Researcher: The target is a GreA/GreB C-terminal domain-containing transcription elongation factor from Caulobacteraceae, and the binder is a 72-residue minibinder.

Target: MTTKTKARPKVRVTEADFEKLAAIGRASRAPMPGASLLLEELERFSIVSDTDRRQKFVRLGSQVTYRDLVLQRERTVRVGLPGEANVDENRISVLAPVGAALMGLSVGDVFRWSGVDEKPREIEVLKIED

Starting design: MSLEEVLAAVLARYGVSERTIRKLLPMFILMLRRLGYITERGFSEERLRAIPPRTLESFFDIQGVEYKPPRQ

Folding the sequences together gives this model.
């Protein structure tokens, strides 16, 4: 598979989710892998109305099926707040790198970042279930 | 053994470098507190060494870290 050109995906967030994500970013004291990624993404989010249902994108509470294109693995997870996380129930924190990477993406979007092991990571959103 | 030493040994079984493990420990500890492996009263070394492989593999997947299961 070639990677000649990859458009940066449009990243959307509801007004309510933006407030929650910003609060989490302000409260984070230790450098954590997903927190840095989330803070970078906060600067690029397009904020949409809480009631705007015209575009489907990953929100806090979304169930998302994604494929890790580097590791060739698929997972279905529910993205949420740190206090809601339970890895054994496939509920992940938005402060985890994959959670931060998924926020605001739409089906078919591909997002890339440098992992905590300094290796490139790349994920594709396959399905979003609200 | 200290908490960090036990946790590093648990993660090292999955072929993850010591450098990467050190970066993961804060998130791993938070997860383990959430799951009840670490509480205000401390931890059990026996319980930490018995964390199910699925839990550890899910942790690595969510962190986006390459790993190799120790067996199977």
């Amino acid at each position: 598979m070639t990677t000649k050109t990859k458009a940066r995906p449009k990243v959307r967030v509801t007004e309510a989710d933006f407030e929650k994500l910003a609060a989490i970013g302000r409260a984070s004291r230790a450098p954590m892998p997903g927190a840095s990624l989330l803070l970078e993404e906060l600067e690029r989010f397009s904020i949409v109305s809480d009631t705007d249902r015209r575009q489907k994108f990953v929100r806090l509470g979304s169930q998302v099926t994604y494929r890790d294109l580097v590791l060739q693995r698929e997972r279905t997870v529910r993205v949420g707040l740190p206090g809601e996380a339970n890895v054994d129930e496939n509920r992940i924190s938005v402060l985890a790198p994959v959670g931060a990477a998924l926020m605001g993406l739409s089906v078919g979007d591909v997002f890339r970042w440098s992992g905590v092991d300094e290796k490139p990571r790349e994920i594709e959103v396959l399905k979003i279930e609200d | 053994m200290s908490l960090e030493e036990v946790l590093a040994a648990v993660l090292a079984r999955y072929g993850v470098s010591e450098r990467t493990i050190r970066k993961l420990l804060p998130m791993f500890i938070l997860m383990l507190r959430r799951l009840g492996y670490i509480t205000e009263r401390g931890f059990s070394e026996e319980r930490l060494r018995a964390i199910p492989p699925r839990t550890l593999e899910s942790f690595f997947d969510i962190q986006g870290v390459e790993y190799k299961p120790p067996r199977q």

How does it sit?

Modeller: Every structure and outcome here is predicted, with no binding measurements involved. Binder helix 2 runs from target V116, D117 and E118 past M32 and P33 to G83. Helix 4 meets target R73, R75, V87, D88, I92 and V98, and the following loop reaches target K119 and R121. Each round is compared with the template, the best design so far.

Researcher: What do R34Y in helix 2 and I62S in helix 4 do?

Modeller: Predicted affinity is much lower. R34 hydrogen-bonds to the backbone of target G83, and I62 nestles against target V87 and I92. Serine probably covers that hydrophobic patch poorly, but the variant has no reliable placement, and neither mutation is isolated.

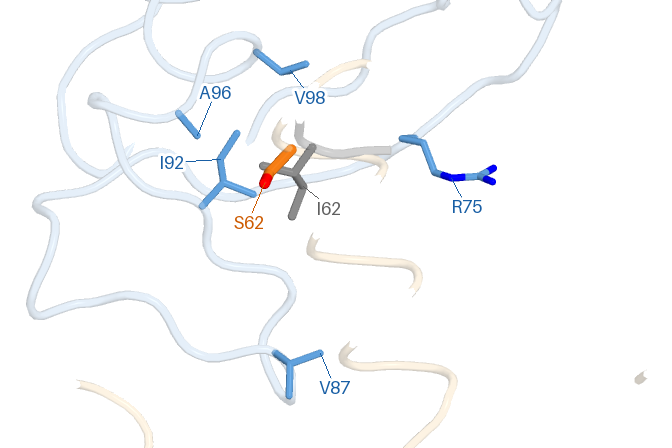
I62S near target V87, I92 and V98, with the old side chain gray, the new orange and target residues blue. The close-ups each come from a single predicted structure, whose polar contacts are dashed; only those that persist from model to model count as bonds in the text.

Researcher: And T55Y with D61N, both in helix 4?

Modeller: They lower predicted affinity. Y55 retains threonine's hydrogen bond to target D88 and adds contact with V87. Neutral N61 still touches target R75 but forfeits the salt bridges to R73 and R75, a plausible cost.

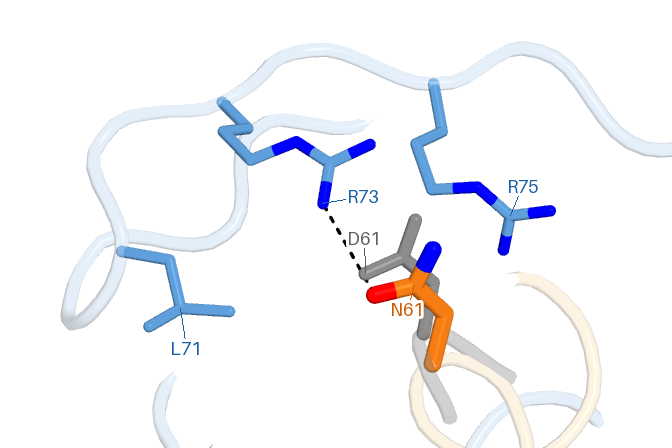
D61N beside target L71, R73 and R75.

Researcher: What about L30E in helix 2 and S58K in helix 4?

Modeller: Predicted affinity is higher, and both enter the template. S58 hydrogen-bonds to target R75, whereas the longer lysine lies against target V87 and hydrogen-bonds to N90. That may explain the gain, since position 30 goes from grazing target M32 to having no stable contact, but the mutations come together.

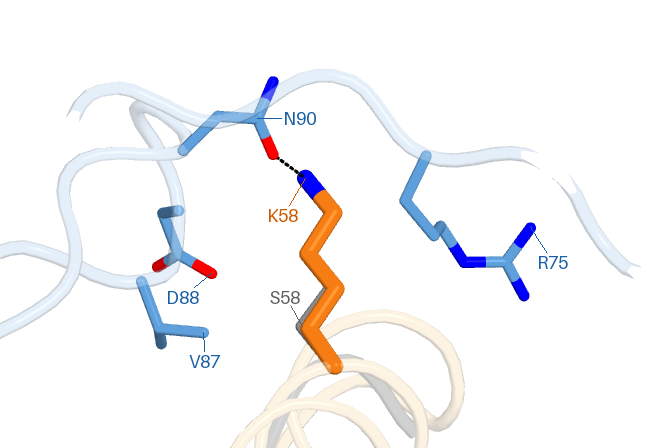
S58K among target R75, V87, D88 and N90.

Researcher: How do T20Y in helix 2, Q63P in helix 4 and Y67D in the loop fare?

Modeller: Predicted affinity is far lower, with no dependable binding pose. In the template, T20 rests on target D117, Q63 skims target A96, P97 and V116, and Y67 leans on and hydrogen-bonds to target R73. Proline could distort the helix end, and aspartate removes the ring against that arginine.

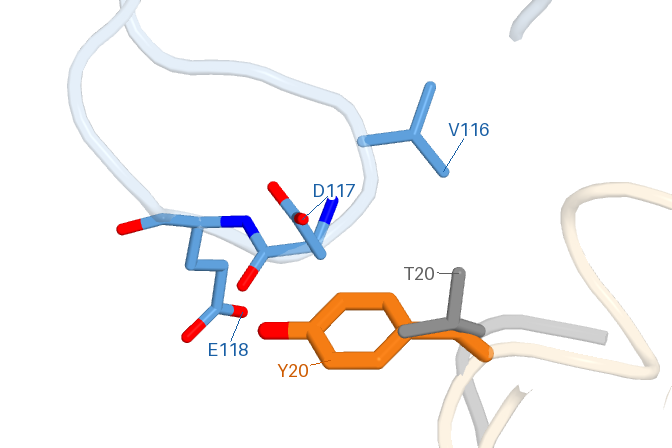
T20Y overlaid on the template's pose, near target V116, D117 and E118.

Researcher: What comes of L24M in helix 2 with F59D in helix 4?

Modeller: Much lower predicted affinity. The binder shifts, position 24 leaves target V116, and binder R19 loses its salt bridge to target E118. Position 59 only brushes target V87 either way, so aspartate may instead upset the binder's own packing.

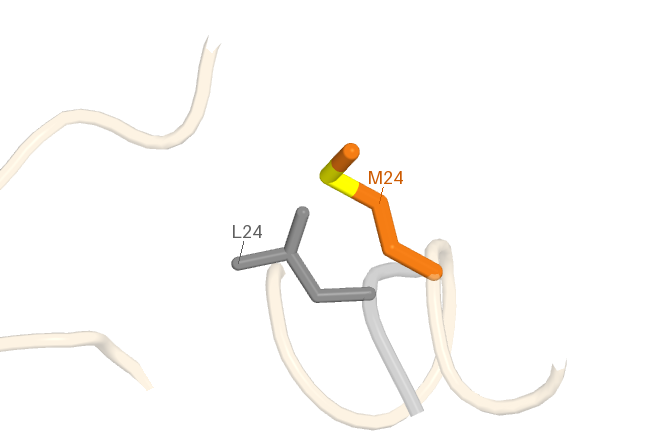
L24M, with the old binder overlaid on the new pose.

Researcher: Suppose R34Y comes with I62F and Y67Q?

Modeller: Predicted affinity ends up far lower. Y34 extends from target G83 to A85 and N86, and F62 touches target V77, V87, N90 and I92, but Q67 loses target R73. That loss, or crowding by the new rings, may outweigh the broader contact.

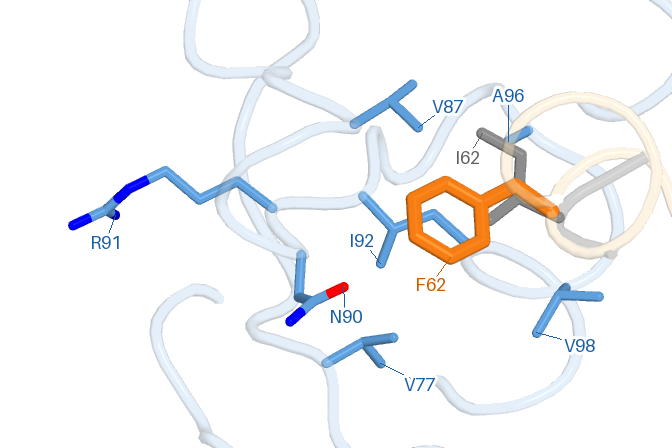
I62F among target V77, V87, N90 and I92.

Researcher: And L35K in helix 2, with V65I and E66D in the loop?

Modeller: This round gives lower predicted affinity. Positions 35 and 65 start with only faint contacts. K35 gains a hydrogen bond to target N86 and a salt bridge to D88, and I65 meets target V116 and D117. However, D66 trades glutamate's salt bridge with target K119 and backbone hydrogen bond to D117 for contact with L71, perhaps a poor exchange.

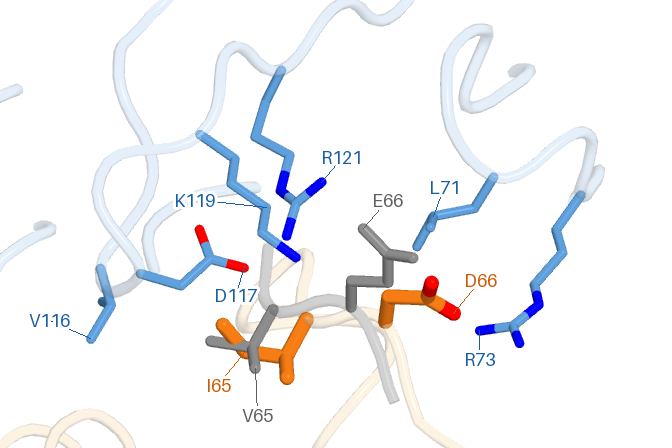
E66D and V65I near target L71, V116, D117 and K119.

Researcher: What happens with D61T and Y67M?

Modeller: Predicted affinity is much lower, and the binder cannot be placed with confidence. The pair removes both the acid bridging target R73 and R75 and the ring against R73, which probably leaves those arginines poorly partnered.

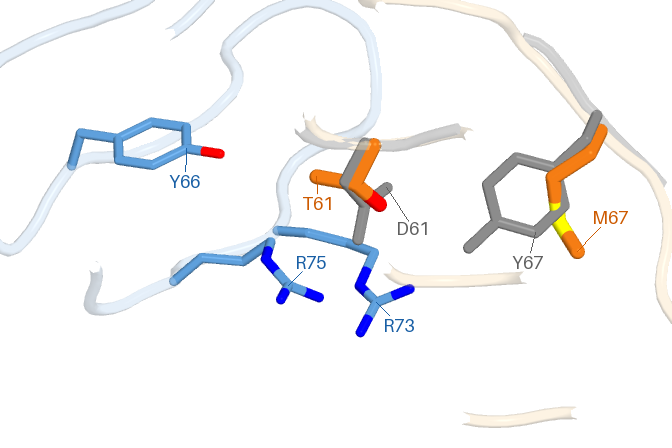
D61T and Y67M beside target Y66, R73 and R75.

Researcher: How about L35H, Q63M and V65Q?

Modeller: Together they make predicted affinity far lower. All three original residues touch the target lightly. H35 now hydrogen-bonds to the backbone of target V87, Q65 bonds to target D117, and M63 stays marginal. Meanwhile binder M31 loses target V87, R34 stops resting on target G83, and T55 loses its hydrogen bond to target D88. The new contacts seem to come at the expense of existing ones.

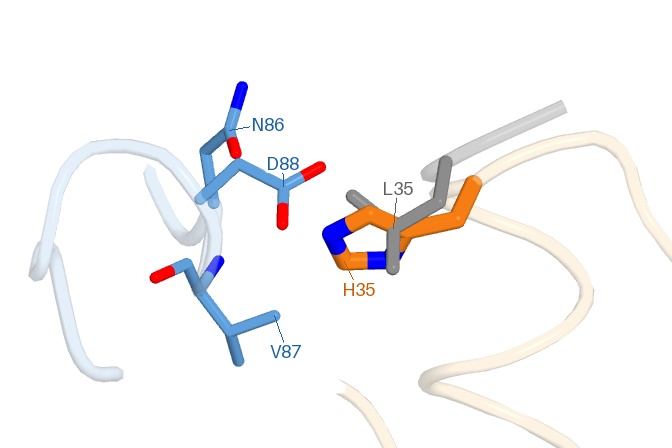
L35H beside target N86, V87 and D88.

Researcher: What of F59Y with G64Y, just past helix 4?

Modeller: Predicted affinity is far lower, without a trustworthy pose. F59 merely grazes target V87, while the backbone of G64 hydrogen-bonds to target R121. That spot may need glycine's small size or flexibility, though F59Y could contribute.

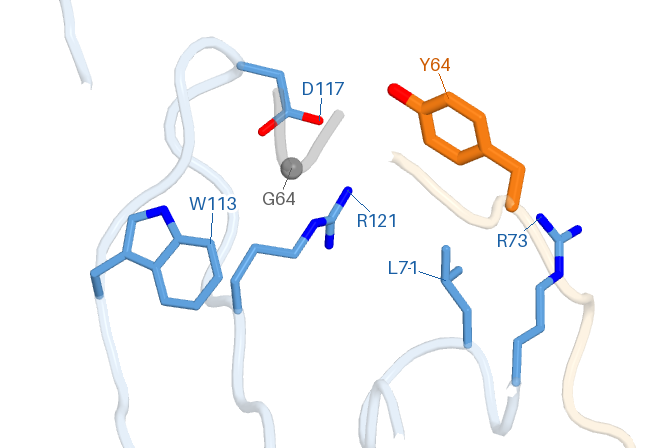
G64Y overlaid on the template's pose, near target R73, W113 and R121.

Researcher: And K23F in helix 2, paired with E66D?

Modeller: The pair has much lower predicted affinity. K23 lies against target V116 and forms a salt bridge with E118; phenylalanine cannot pair with that acid and hardly reaches the valine. Binder L24 also loses target V116. Here D66 preserves the links to target D117 and K119, so suspicion falls mainly on K23F.

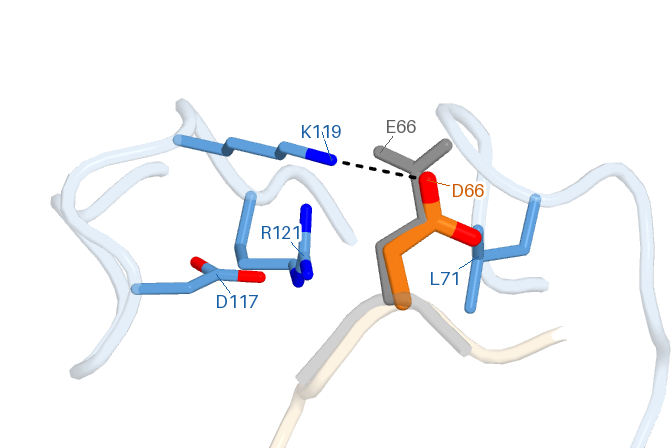
E66D near target D117, K119 and R121.

Researcher: What do M27S in helix 2 and F59W give?

Modeller: Higher predicted affinity, so both join the template. Serine only brushes target M32 and P33, where methionine sits snugly, and tryptophan skims target V87 just as phenylalanine does. The contacts don't explain the gain.

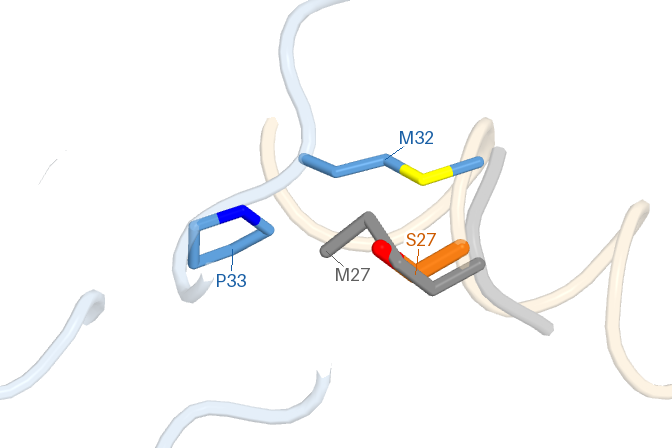
M27S beside target M32 and P33.

Researcher: How does T20Y do alongside Q63W?

Modeller: Predicted affinity is lower. Y20 adds a hydrogen bond to the existing contact with target D117, and W63 presses more firmly on target A96 and P97. But binder K23 loses target V116 and E118, and E66 loses its backbone bond to target D117, suggesting that the bulkier residues displace useful neighbours.

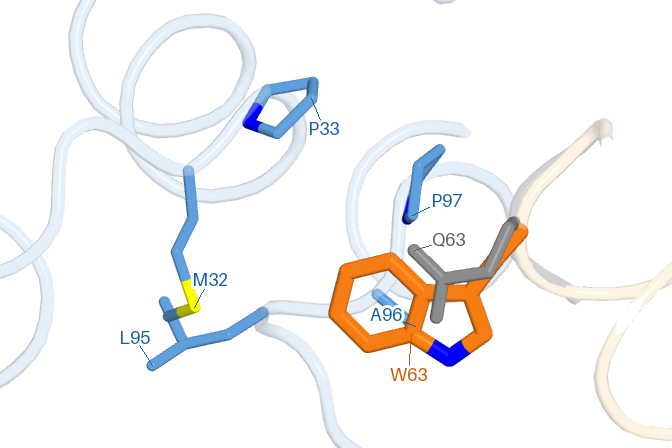
Q63W near target P33, A96 and P97.

Researcher: And T20V, D61E and G64R together?

Modeller: Predicted affinity is much lower, and no convincing pose emerges. The template uses these positions to touch target D117, bridge R73 and R75, and bond to R121. E61 keeps the charge but alters its reach, while R64 brings bulk and positive charge near target arginines. Either could hurt, as could V20.

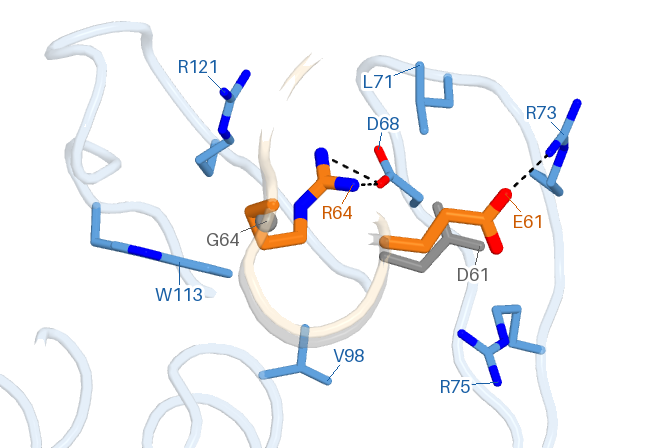
G64R and D61E near target R73, R75, W113 and R121.

Researcher: What about L7A in helix 1, with R34L and Y67W?

Modeller: Predicted affinity comes out higher, and the template takes all three. Position 7 has no lasting target contact before or after. L34 stays against target G83 without arginine's hydrogen bond, and W67 stays against target R73. Target V87 gains binder I62 and loses M31. Tryptophan's broader ring may suit arginine's flat charged group, but its share is unresolved.

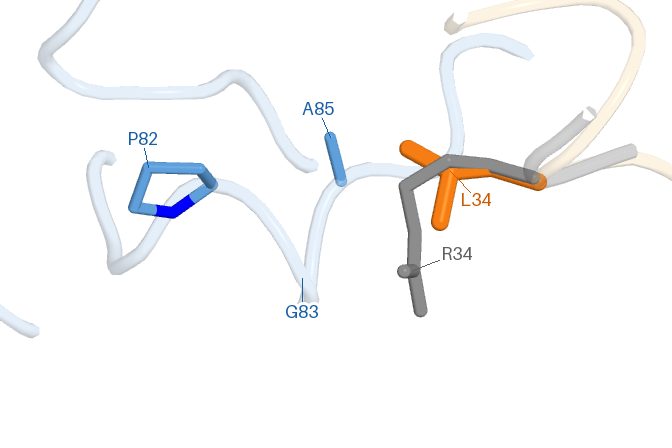
R34L beside target P82, G83 and A85.

Researcher: And I29Y in helix 2 with F43W in a loop?

Modeller: Predicted affinity is about the same, so the template stands. Neither position engages the target before or after, although binder P26 picks up target P31.

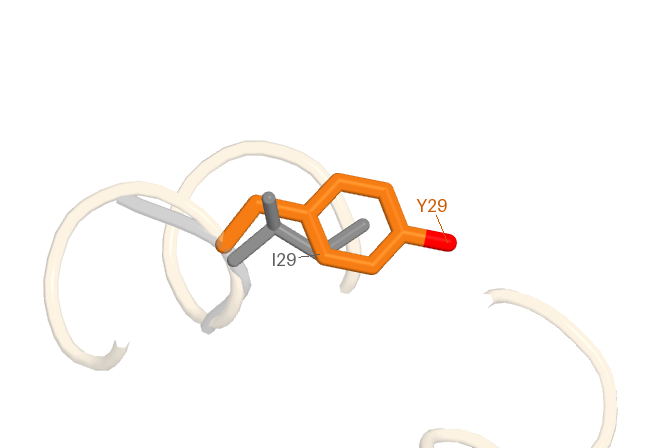
I29Y, with no target residue close enough to draw.

Researcher: What do A8I in helix 1 and P53R in helix 4 do?

Modeller: They leave predicted affinity essentially unchanged and are not kept. Old and new residues alike lack persistent target contacts, which is probably why.

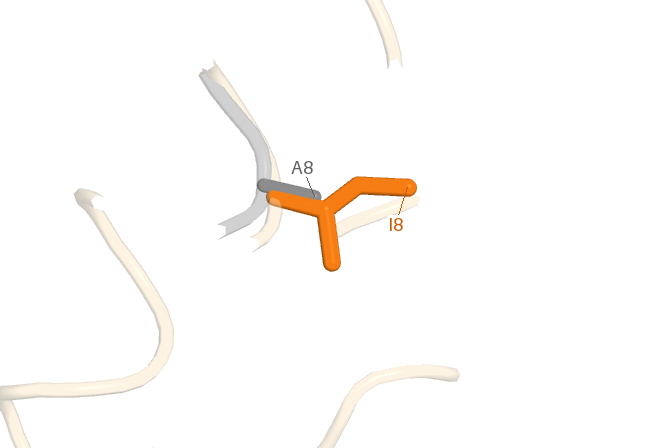
A8I, with no target residue near enough to show.

Researcher: Which design is best overall?

Modeller: The one carrying L7A, M27S, L30E, R34L, S58K, F59W and Y67W. Its predicted affinity is far higher than the starting design's, and its interface is modelled with confidence.

Final design: MSLEEVAAAVLARYGVSERTIRKLLPSFIEMLRLLGYITERGFSEERLRAIPPRTLEKWFDIQGVEWKPPRQ

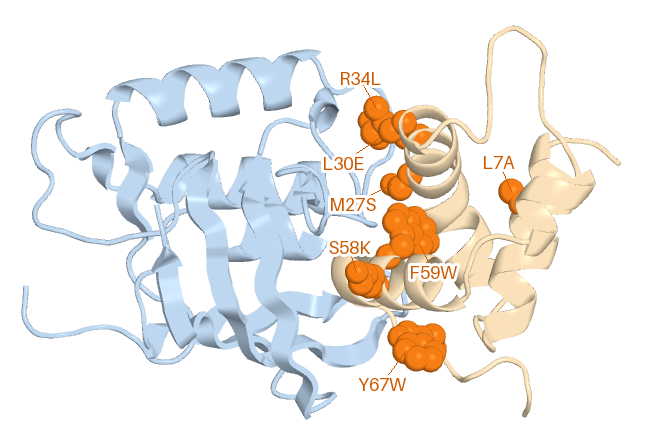
The final complex, with the target pale blue, the binder pale orange and side chains changed from the start as orange spheres.

Researcher: What does this target want from a binder?

Modeller: The predictions favor matched charges around a hydrophobic centre, though every round combines mutations, so individual preferences are inferences. On helix 2, they favor basic R19 and K23 facing target E118, small T20 against target D117, and leucines at 24, 34 and 35 against target V116, G83 and N86.

On helix 4, they favor T55 bonding to target D88, long K58 reaching target V87 and N90, acidic D61 bridging target R73 and R75, and tryptophan at 59. Branched, hydrophobic I62 covers target V87 and I92 while its backbone bonds to V98. The loop does best with glycine at 64 by target R121, glutamate at 66 for target K119, and an aromatic ring at 67 against target R73.

They disfavor designs that remove the charge at 23 or 61, put an acid at 59, swap I62 for serine or phenylalanine, add bulk at 64, or drop the ring at 67. Extra contacts often fail to raise predicted affinity when established ones are lost with them.